The binder covers a patch of helix and strand on an HTH MarR-type domain-containing protein from Sphingomonadales. The helical part is largely nonpolar, while the neighboring strands mix arginines with a leucine. The binder, a 69-residue miniprotein, lays two helices across both. All structures and binding outcomes here are computed predictions, not measurements.

Target: MAVLTSAFDNLLGYQMRRATAVLMADFVRTLSDFDMRPAEVTTLLVIAENPDCSQSEVGEAIAIKRANMVPIIARLIERDLVARTRVDGRSLALRVTEKGADLAADAWRRIAEHEARFRDRLAPEDLQTVLAALPVLRTAIDDAPSVGEQ

Starting binder: SKTLREKIKEAIKELEELLKDYKEVVKEAEKKGATEKTRKLAKRLLDDIQWFKDYIKLLEEKLAEEEAQ

Predicted complex (target, then binder):
Amino acid sequence: MAVLTSAFDNLLGYQMRRATAVLMADFVRTLSDFDMRPAEVTTLLVIAENPDCSQSEVGEAIAIKRANMVPIIARLIERDLVARTRVDGRSLALRVTEKGADLAADAWRRIAEHEARFRDRLAPEDLQTVLAALPVLRTAIDDAPSVGEQ
Amino acid sequence: SKTLREKIKEAIKELEELLKDYKEVVKEAEKKGATEKTRKLAKRLLDDIQWFKDYIKLLEEKLAEEEAQ
Repeated sequence: MAVLTSAFDNLLGYQMRRATAVLMADFVRTLSDFDMRPAEVTTLLVIAENPDCSQSEVGEAIAIKRANMVPIIARLIERDLVARTRVDGRSLALRVTEKGADLAADAWRRIAEHEARFRDRLAPEDLQTVLAALPVLRTAIDDAPSVGEQ
Repeated sequence: SKTLREKIKEAIKELEELLKDYKEVVKEAEKKGATEKTRKLAKRLLDDIQWFKDYIKLLEEKLAEEEAQ
């Protein structure tokens, strides 16, 4: 029997990519019967927590460009999960429908179960260390090599 | 069950209504002076107008794909 050992085990980026792949796979599986992509679920949840938000505000909140937000919002409206309503008699705003609110609540419950499957693997101290460290890595690097060096 | 042509027609009608509303807001601001409320309303209307322009373009691209088959 051959045991394969990765030479990359000490590389931060490699370990993060491997861990992220497992987390994302479970996230997708957990929400698979929603017939929704992760970006659509995230968008629904943001609208549910911010009634009467604009499309630009949602895109900014989840860092998605306008061109990618158009089909996402269109699908949510088509499925009767989100509605555009007139506010002040003129402008349009986004809010969830009753069906959308029910789905958002179910999505949050499932996300909590997903999170628990991973958080429960860690000692509380280790979890807090990871949560404190990750924001440090999210800071942009002005002179960083392009994404293509990865 | 709406067709792409029906969706485009409905989107164009909505866009025309948004453009009319935007012109009315601008006209009110020219007569009475711009306020913070007027500026916010105009910005949201422009945001919606742009969304519908992008949506119509998406639907037209899909329609062209269907007709090429």

Each step makes replacements in the binder and compares the result with the parent, the best design so far.

## Step 1: E28Q

E28Q is predicted neither to help nor to hurt binding. E28, on the binder's first helix, forms a salt bridge with target R90, whereas the neutral glutamine finds no lasting partner. That charge pair appears dispensable. The parent stays.

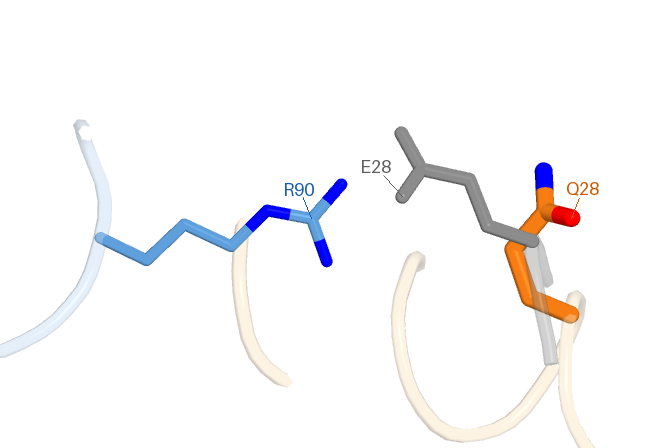
E28Q beside target R90, with the old side chain gray, the new one orange and target residues blue. Each close-up shows one of several predicted models, with close polar atoms joined by dashes; the text counts only contacts that most of the models share.

## Step 2: V25F and R44E

V25F with R44E is expected to lower affinity. In the parent, V25 rests against target R90, while R44, on the second helix, touches target S91 and hydrogen-bonds to the L92 backbone. The variant cannot be placed reliably, so added bulk and reversed charge both remain suspects. Neither is kept.

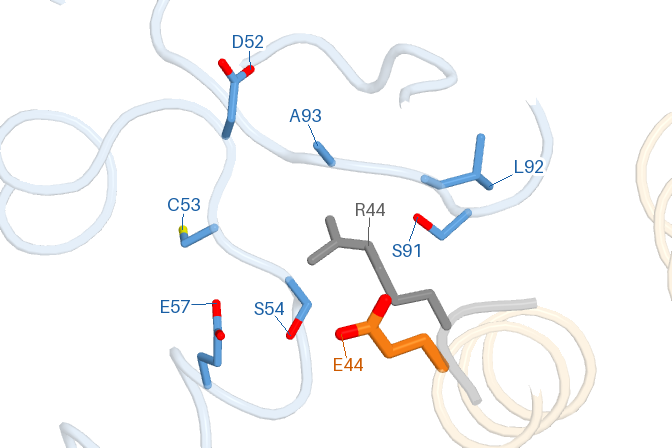
R44E with target D52, C53, S54, E57, S91, L92 and A93.

## Step 3: V25A and Y55I

V25A with Y55I is predicted to be affinity-reducing. Both shrink side chains that meet the target, V25 at R90 and Y55 at A74. Lost packing is a plausible cause, but the variant's placement is too uncertain to tell. The parent stays.

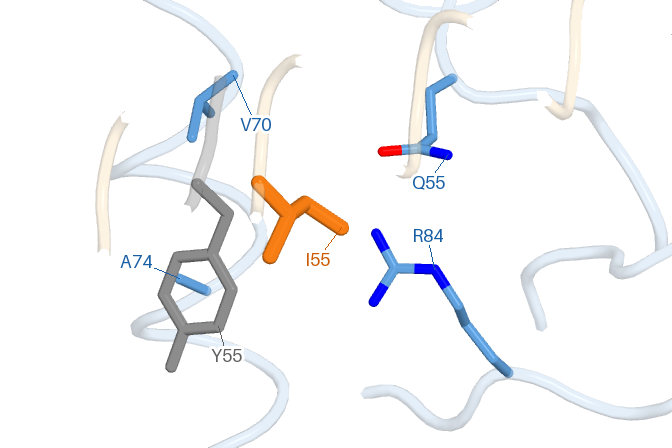
Y55I laid onto the parent's pose, with target Q55, V70, A74 and R84.

## Step 4: L18I and E28H

The variant with L18I and E28H is judged equivalent to the parent in modelled binding. Binder L18 leans on target L92, while isoleucine only grazes L92 and R86. Histidine gives up the salt bridge to target R90, again without apparent cost. Neither is adopted.

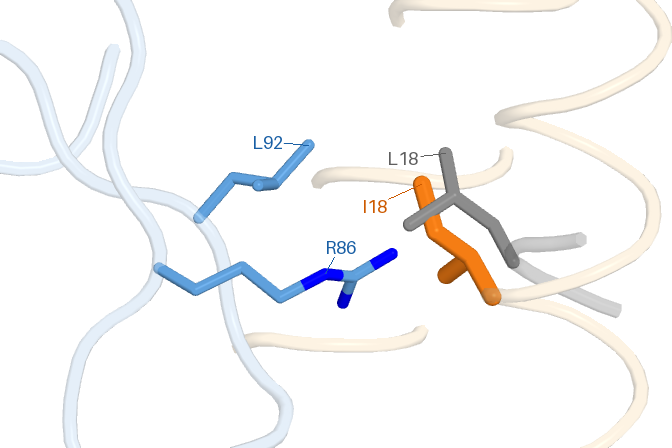
L18I with target R86 and L92.

## Step 5: E14M and D21N

Together, E14M and D21N are predicted to help binding. Both first-helix acids form salt bridges with target R86. In their place, M14 lies against target L92, and N21 contacts R90 and hydrogen-bonds to its backbone. Nonpolar packing and a backbone bond may be worth more than exposed charge pairs, though the credit cannot be divided. This variant becomes the parent.

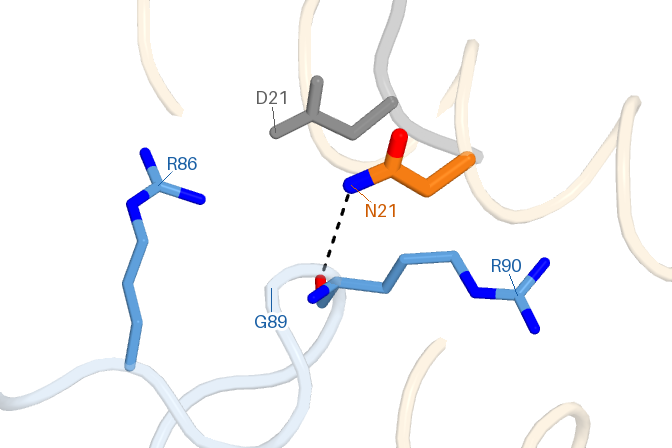
D21N with target R86, G89 and R90.

## Step 6: L19Q and L58M

L19Q with L58M is expected to raise affinity. Binder position 19 makes no persistent target contact with either residue. On the second helix, L58 touches target P71, and the longer, flexible methionine reaches V70 as well. This may offset the loss of binder D47's salt bridge to R66 and D54's contact with V70, but a contribution from Q19 cannot be excluded. Both are carried forward.

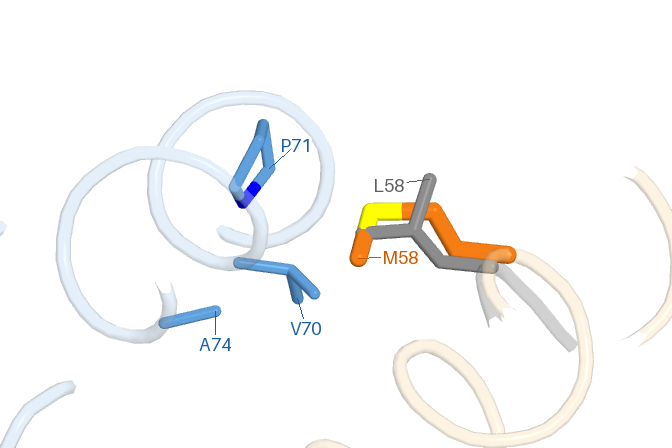
L58M with target V70, P71 and A74.

## Step 7: D48N

D48N is predicted to be strongly affinity-enhancing. Both side chains, midway along the second helix, touch target L92 and hydrogen-bond to its backbone. Binder W51 gains contact with A74, while V25 loses R90, and R44 loses S54 and its backbone bond to L92. These shifts hardly explain so large a gain. More likely, an amide makes the same bond without the cost of stripping water from a charge. N48 joins the parent.

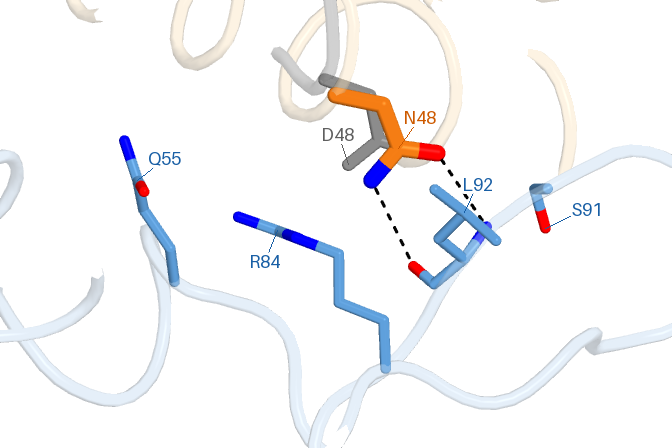
D48N with target Q55, R84, S91 and L92.

## Step 8: N48E

The N48E variant is judged far worse in modelled binding. Glutamate retains the interactions with target L92 and also touches S91, while the surrounding changes from step 7 reverse. Both acids thus fare much worse than asparagine, suggesting that this site disfavors negative charge even with the hydrogen bond intact. N48 stays.

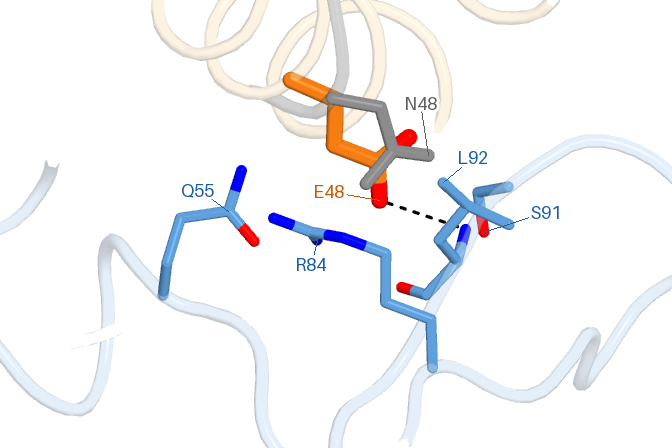
N48E with target Q55, R84, S91 and L92.

## Step 9: E24D and F52L

E24D with F52L is predicted to hurt binding. Either acid at binder position 24 merely brushes target R90. The F52 ring sits against target R84 and L92, but leucine holds neither, and binder W51 loses A74. The missing ring is the likelier cause, although this pair cannot establish it. Both are dropped.

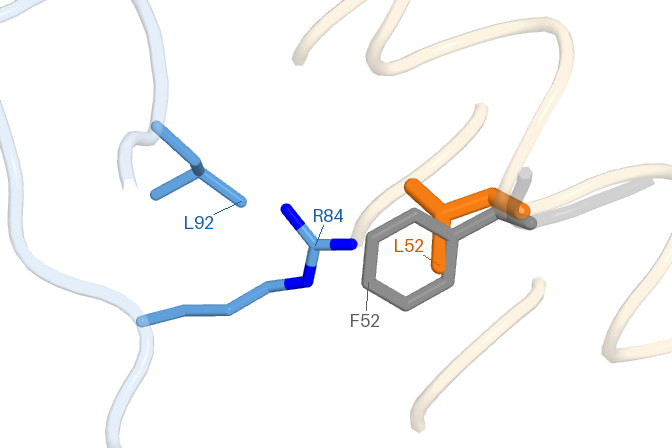
F52L with target R84 and L92.

## Step 10: N21D and M58L

N21D with M58L, restoring two starting residues, is expected to lower affinity. D21 regains the salt bridge to target R86 and still touches R90, but loses the bond to its backbone. Leucine and methionine both contact target P71 here. The visible change points to position 21 without isolating it. The parent stays.

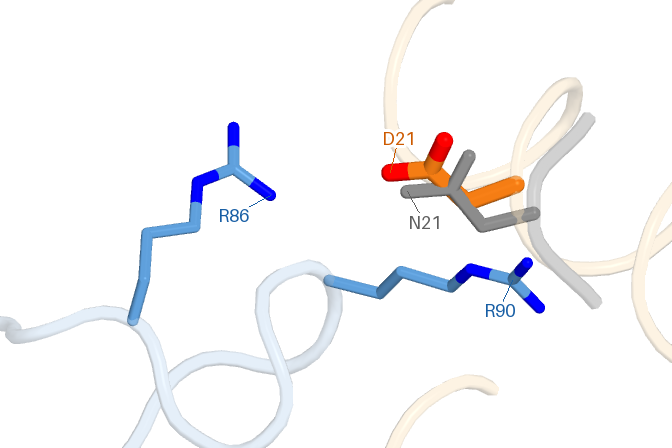
N21D with target R86 and R90.

## Step 11: L45Y and Y55W

L45Y with Y55W is predicted to be sharply affinity-reducing. Binder L45 touches target S91, and tyrosine extends to R90. W55 meets target V70 and A74, as Y55 does. Binder N48 gains hydrogen bonds to Q55, R84 and S91, but N21 loses its hold on R90. The larger rings may crowd the interface, with Y45 perhaps displacing N21. Neither is kept.

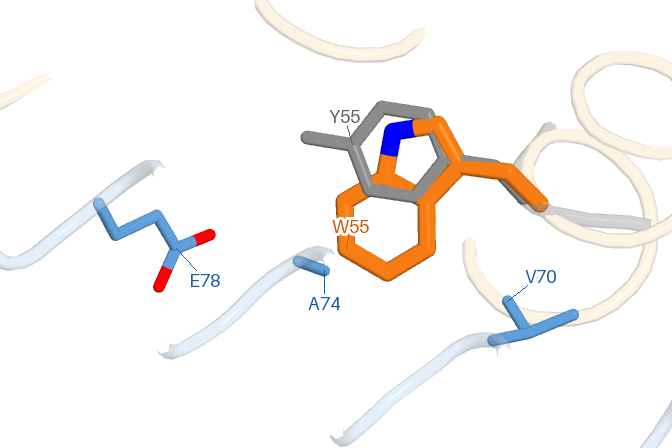
Y55W with target V70, A74 and E78.

## Step 12: N48W

The N48W variant is judged far worse in modelled binding. The backbone bond to target L92 disappears and the binder moves, bringing tryptophan against the target's L45, E49 and W108, with a hydrogen bond to E49. Binder Q50 loses R66, and W51 loses A74 and R84. The original site probably has no room for an indole. N48 stays.

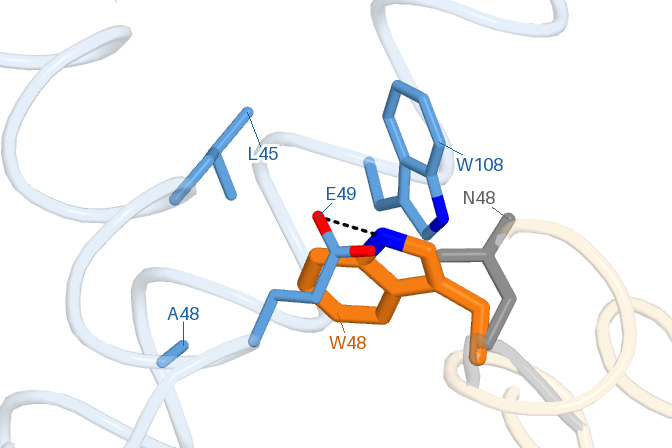
N48W with target L45, A48, E49 and W108, the old binder laid onto the new pose.

## Step 13: R44L

R44L is predicted neither to help nor to hurt binding. Binder R44 now touches only target S91, and leucine adds S54 and V87. Binder V25 regains R90, and N48 hydrogen-bonds to S91. The extra contacts bring no clear gain, yet the positive charge seems unnecessary in this parent. R44 stays.

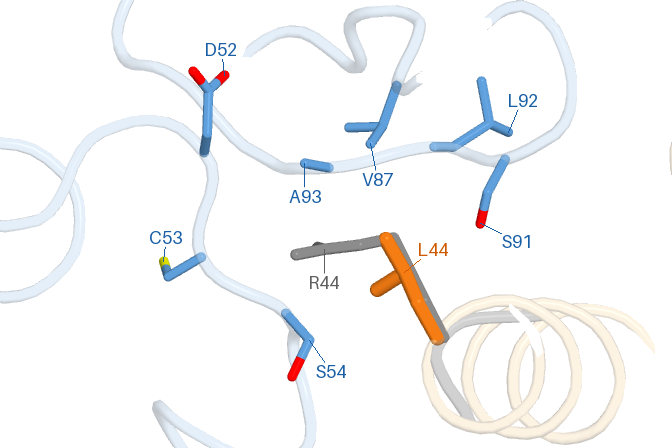
R44L with target D52, C53, S54, V87, S91, L92 and A93.

## Step 14: M14V

M14V is expected to leave affinity intact. Methionine lies against target L92, which the shorter valine scarcely reaches. The gain in step 5 therefore probably owes little to that packing, and more to N21 or the removal of an acid. M14 stays.

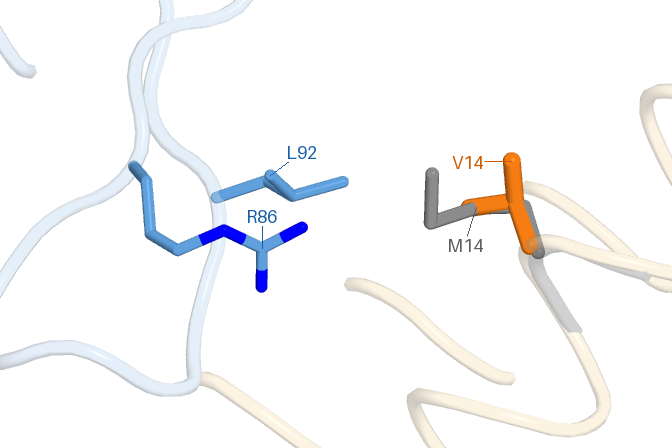
M14V with target R86 and L92.

## Step 15: L41I and W51Y

L41I with W51Y is predicted to be affinity-neutral. Either residue at binder position 41 touches target D88. Tyrosine keeps tryptophan's contacts with target Q55, V70, I73 and R84 but misses A74, while binder V25 regains R90. A smaller aromatic ring apparently suffices. The parent is unchanged.

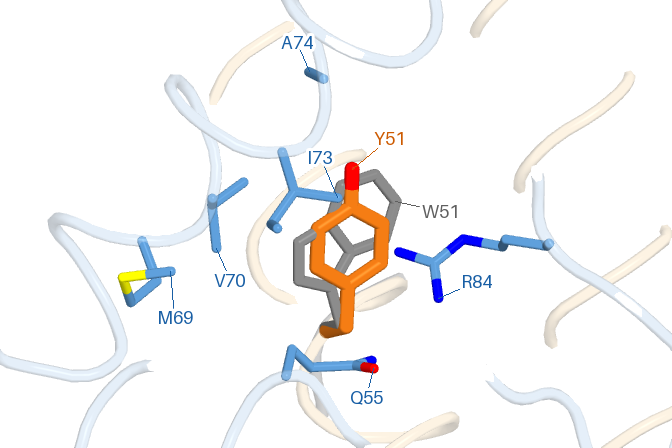
W51Y with target Q55, M69, V70, I73, A74 and R84.

## Step 16: E24S and F52V

The variant with E24S and F52V is judged worse in modelled binding. Serine, like glutamate, only skims target R90. Valine forfeits the ring's contacts with target R84 and L92, and binder W51 again loses A74. The resemblance to step 9 implicates position 52. Both are dropped.

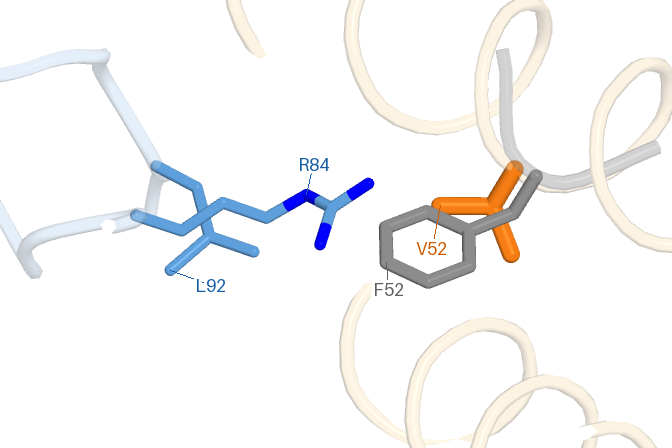
F52V with target R84 and L92.

## Step 17: F52L

F52L alone is predicted to hurt binding. The contacts with target R84 and L92 vanish, as does binder W51's with A74, so this replacement is enough to explain step 9. A flat ring likely spans the two strand residues and steadies W51 as smaller aliphatic side chains cannot. F52 stays.

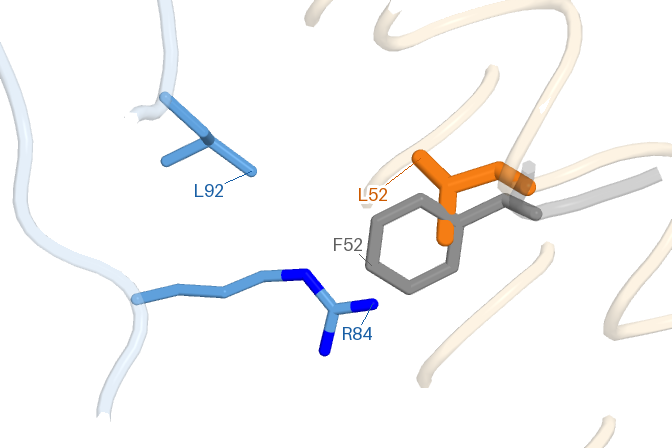
F52L on its own, with target R84 and L92.

## Step 18: E17R and L45A

E17R with L45A is expected to lower affinity greatly. In the parent, E17 forms a salt bridge with target R86, and L45 touches S91. Charge repulsion, lost packing or both could be responsible, but the variant has no dependable placement to examine. Neither is kept.

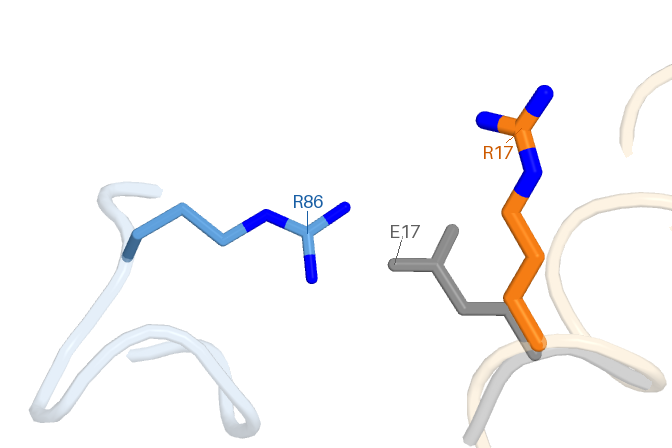
E17R laid onto the parent's pose, with target R86.

## The resulting design

The best design is that of step 7, carrying E14M, L19Q, D21N, D48N and L58M. Its interface is modelled with confidence, and its predicted binding is far better than the starting binder's.

Final binder: SKTLREKIKEAIKMLEELQKNYKEVVKEAEKKGATEKTRKLAKRLLDNIQWFKDYIKMLEEKLAEEEAQ

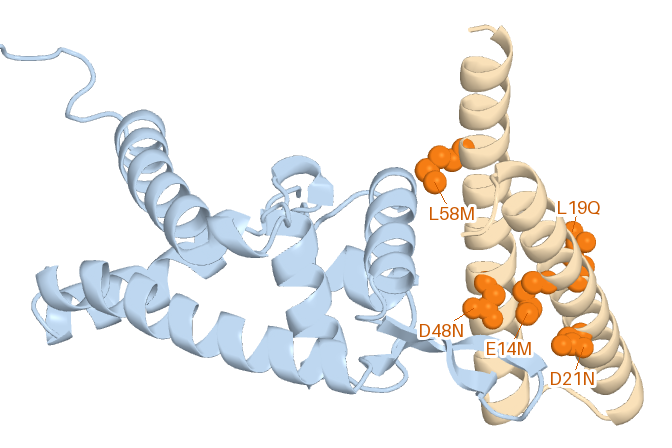
The final complex, with the target pale blue, the binder pale orange and side chains that differ from the start as orange spheres.

## What this target wants

The predictions most clearly favor a compact, neutral amide at binder position 48, bonded to the target's L92 backbone, and phenylalanine at 52, against R84 and L92. An aromatic residue at 51, tryptophan or tyrosine, covers target Q55, V70 and I73. With less certainty, because they were changed only in pairs, the predictions favor N21 at the target's R90 backbone, M58 at P71, and keeping E17 by R86, L45 by S91 and Y55 over V70 and A74.

Binder positions 14 and 28 tolerate some change, as does 44 with leucine, and salt bridges or extra contacts do not by themselves improve predicted binding. The predictions argue against acids or tryptophan at 48, smaller aliphatic residues at 52, and enlarging 45 and 55 together.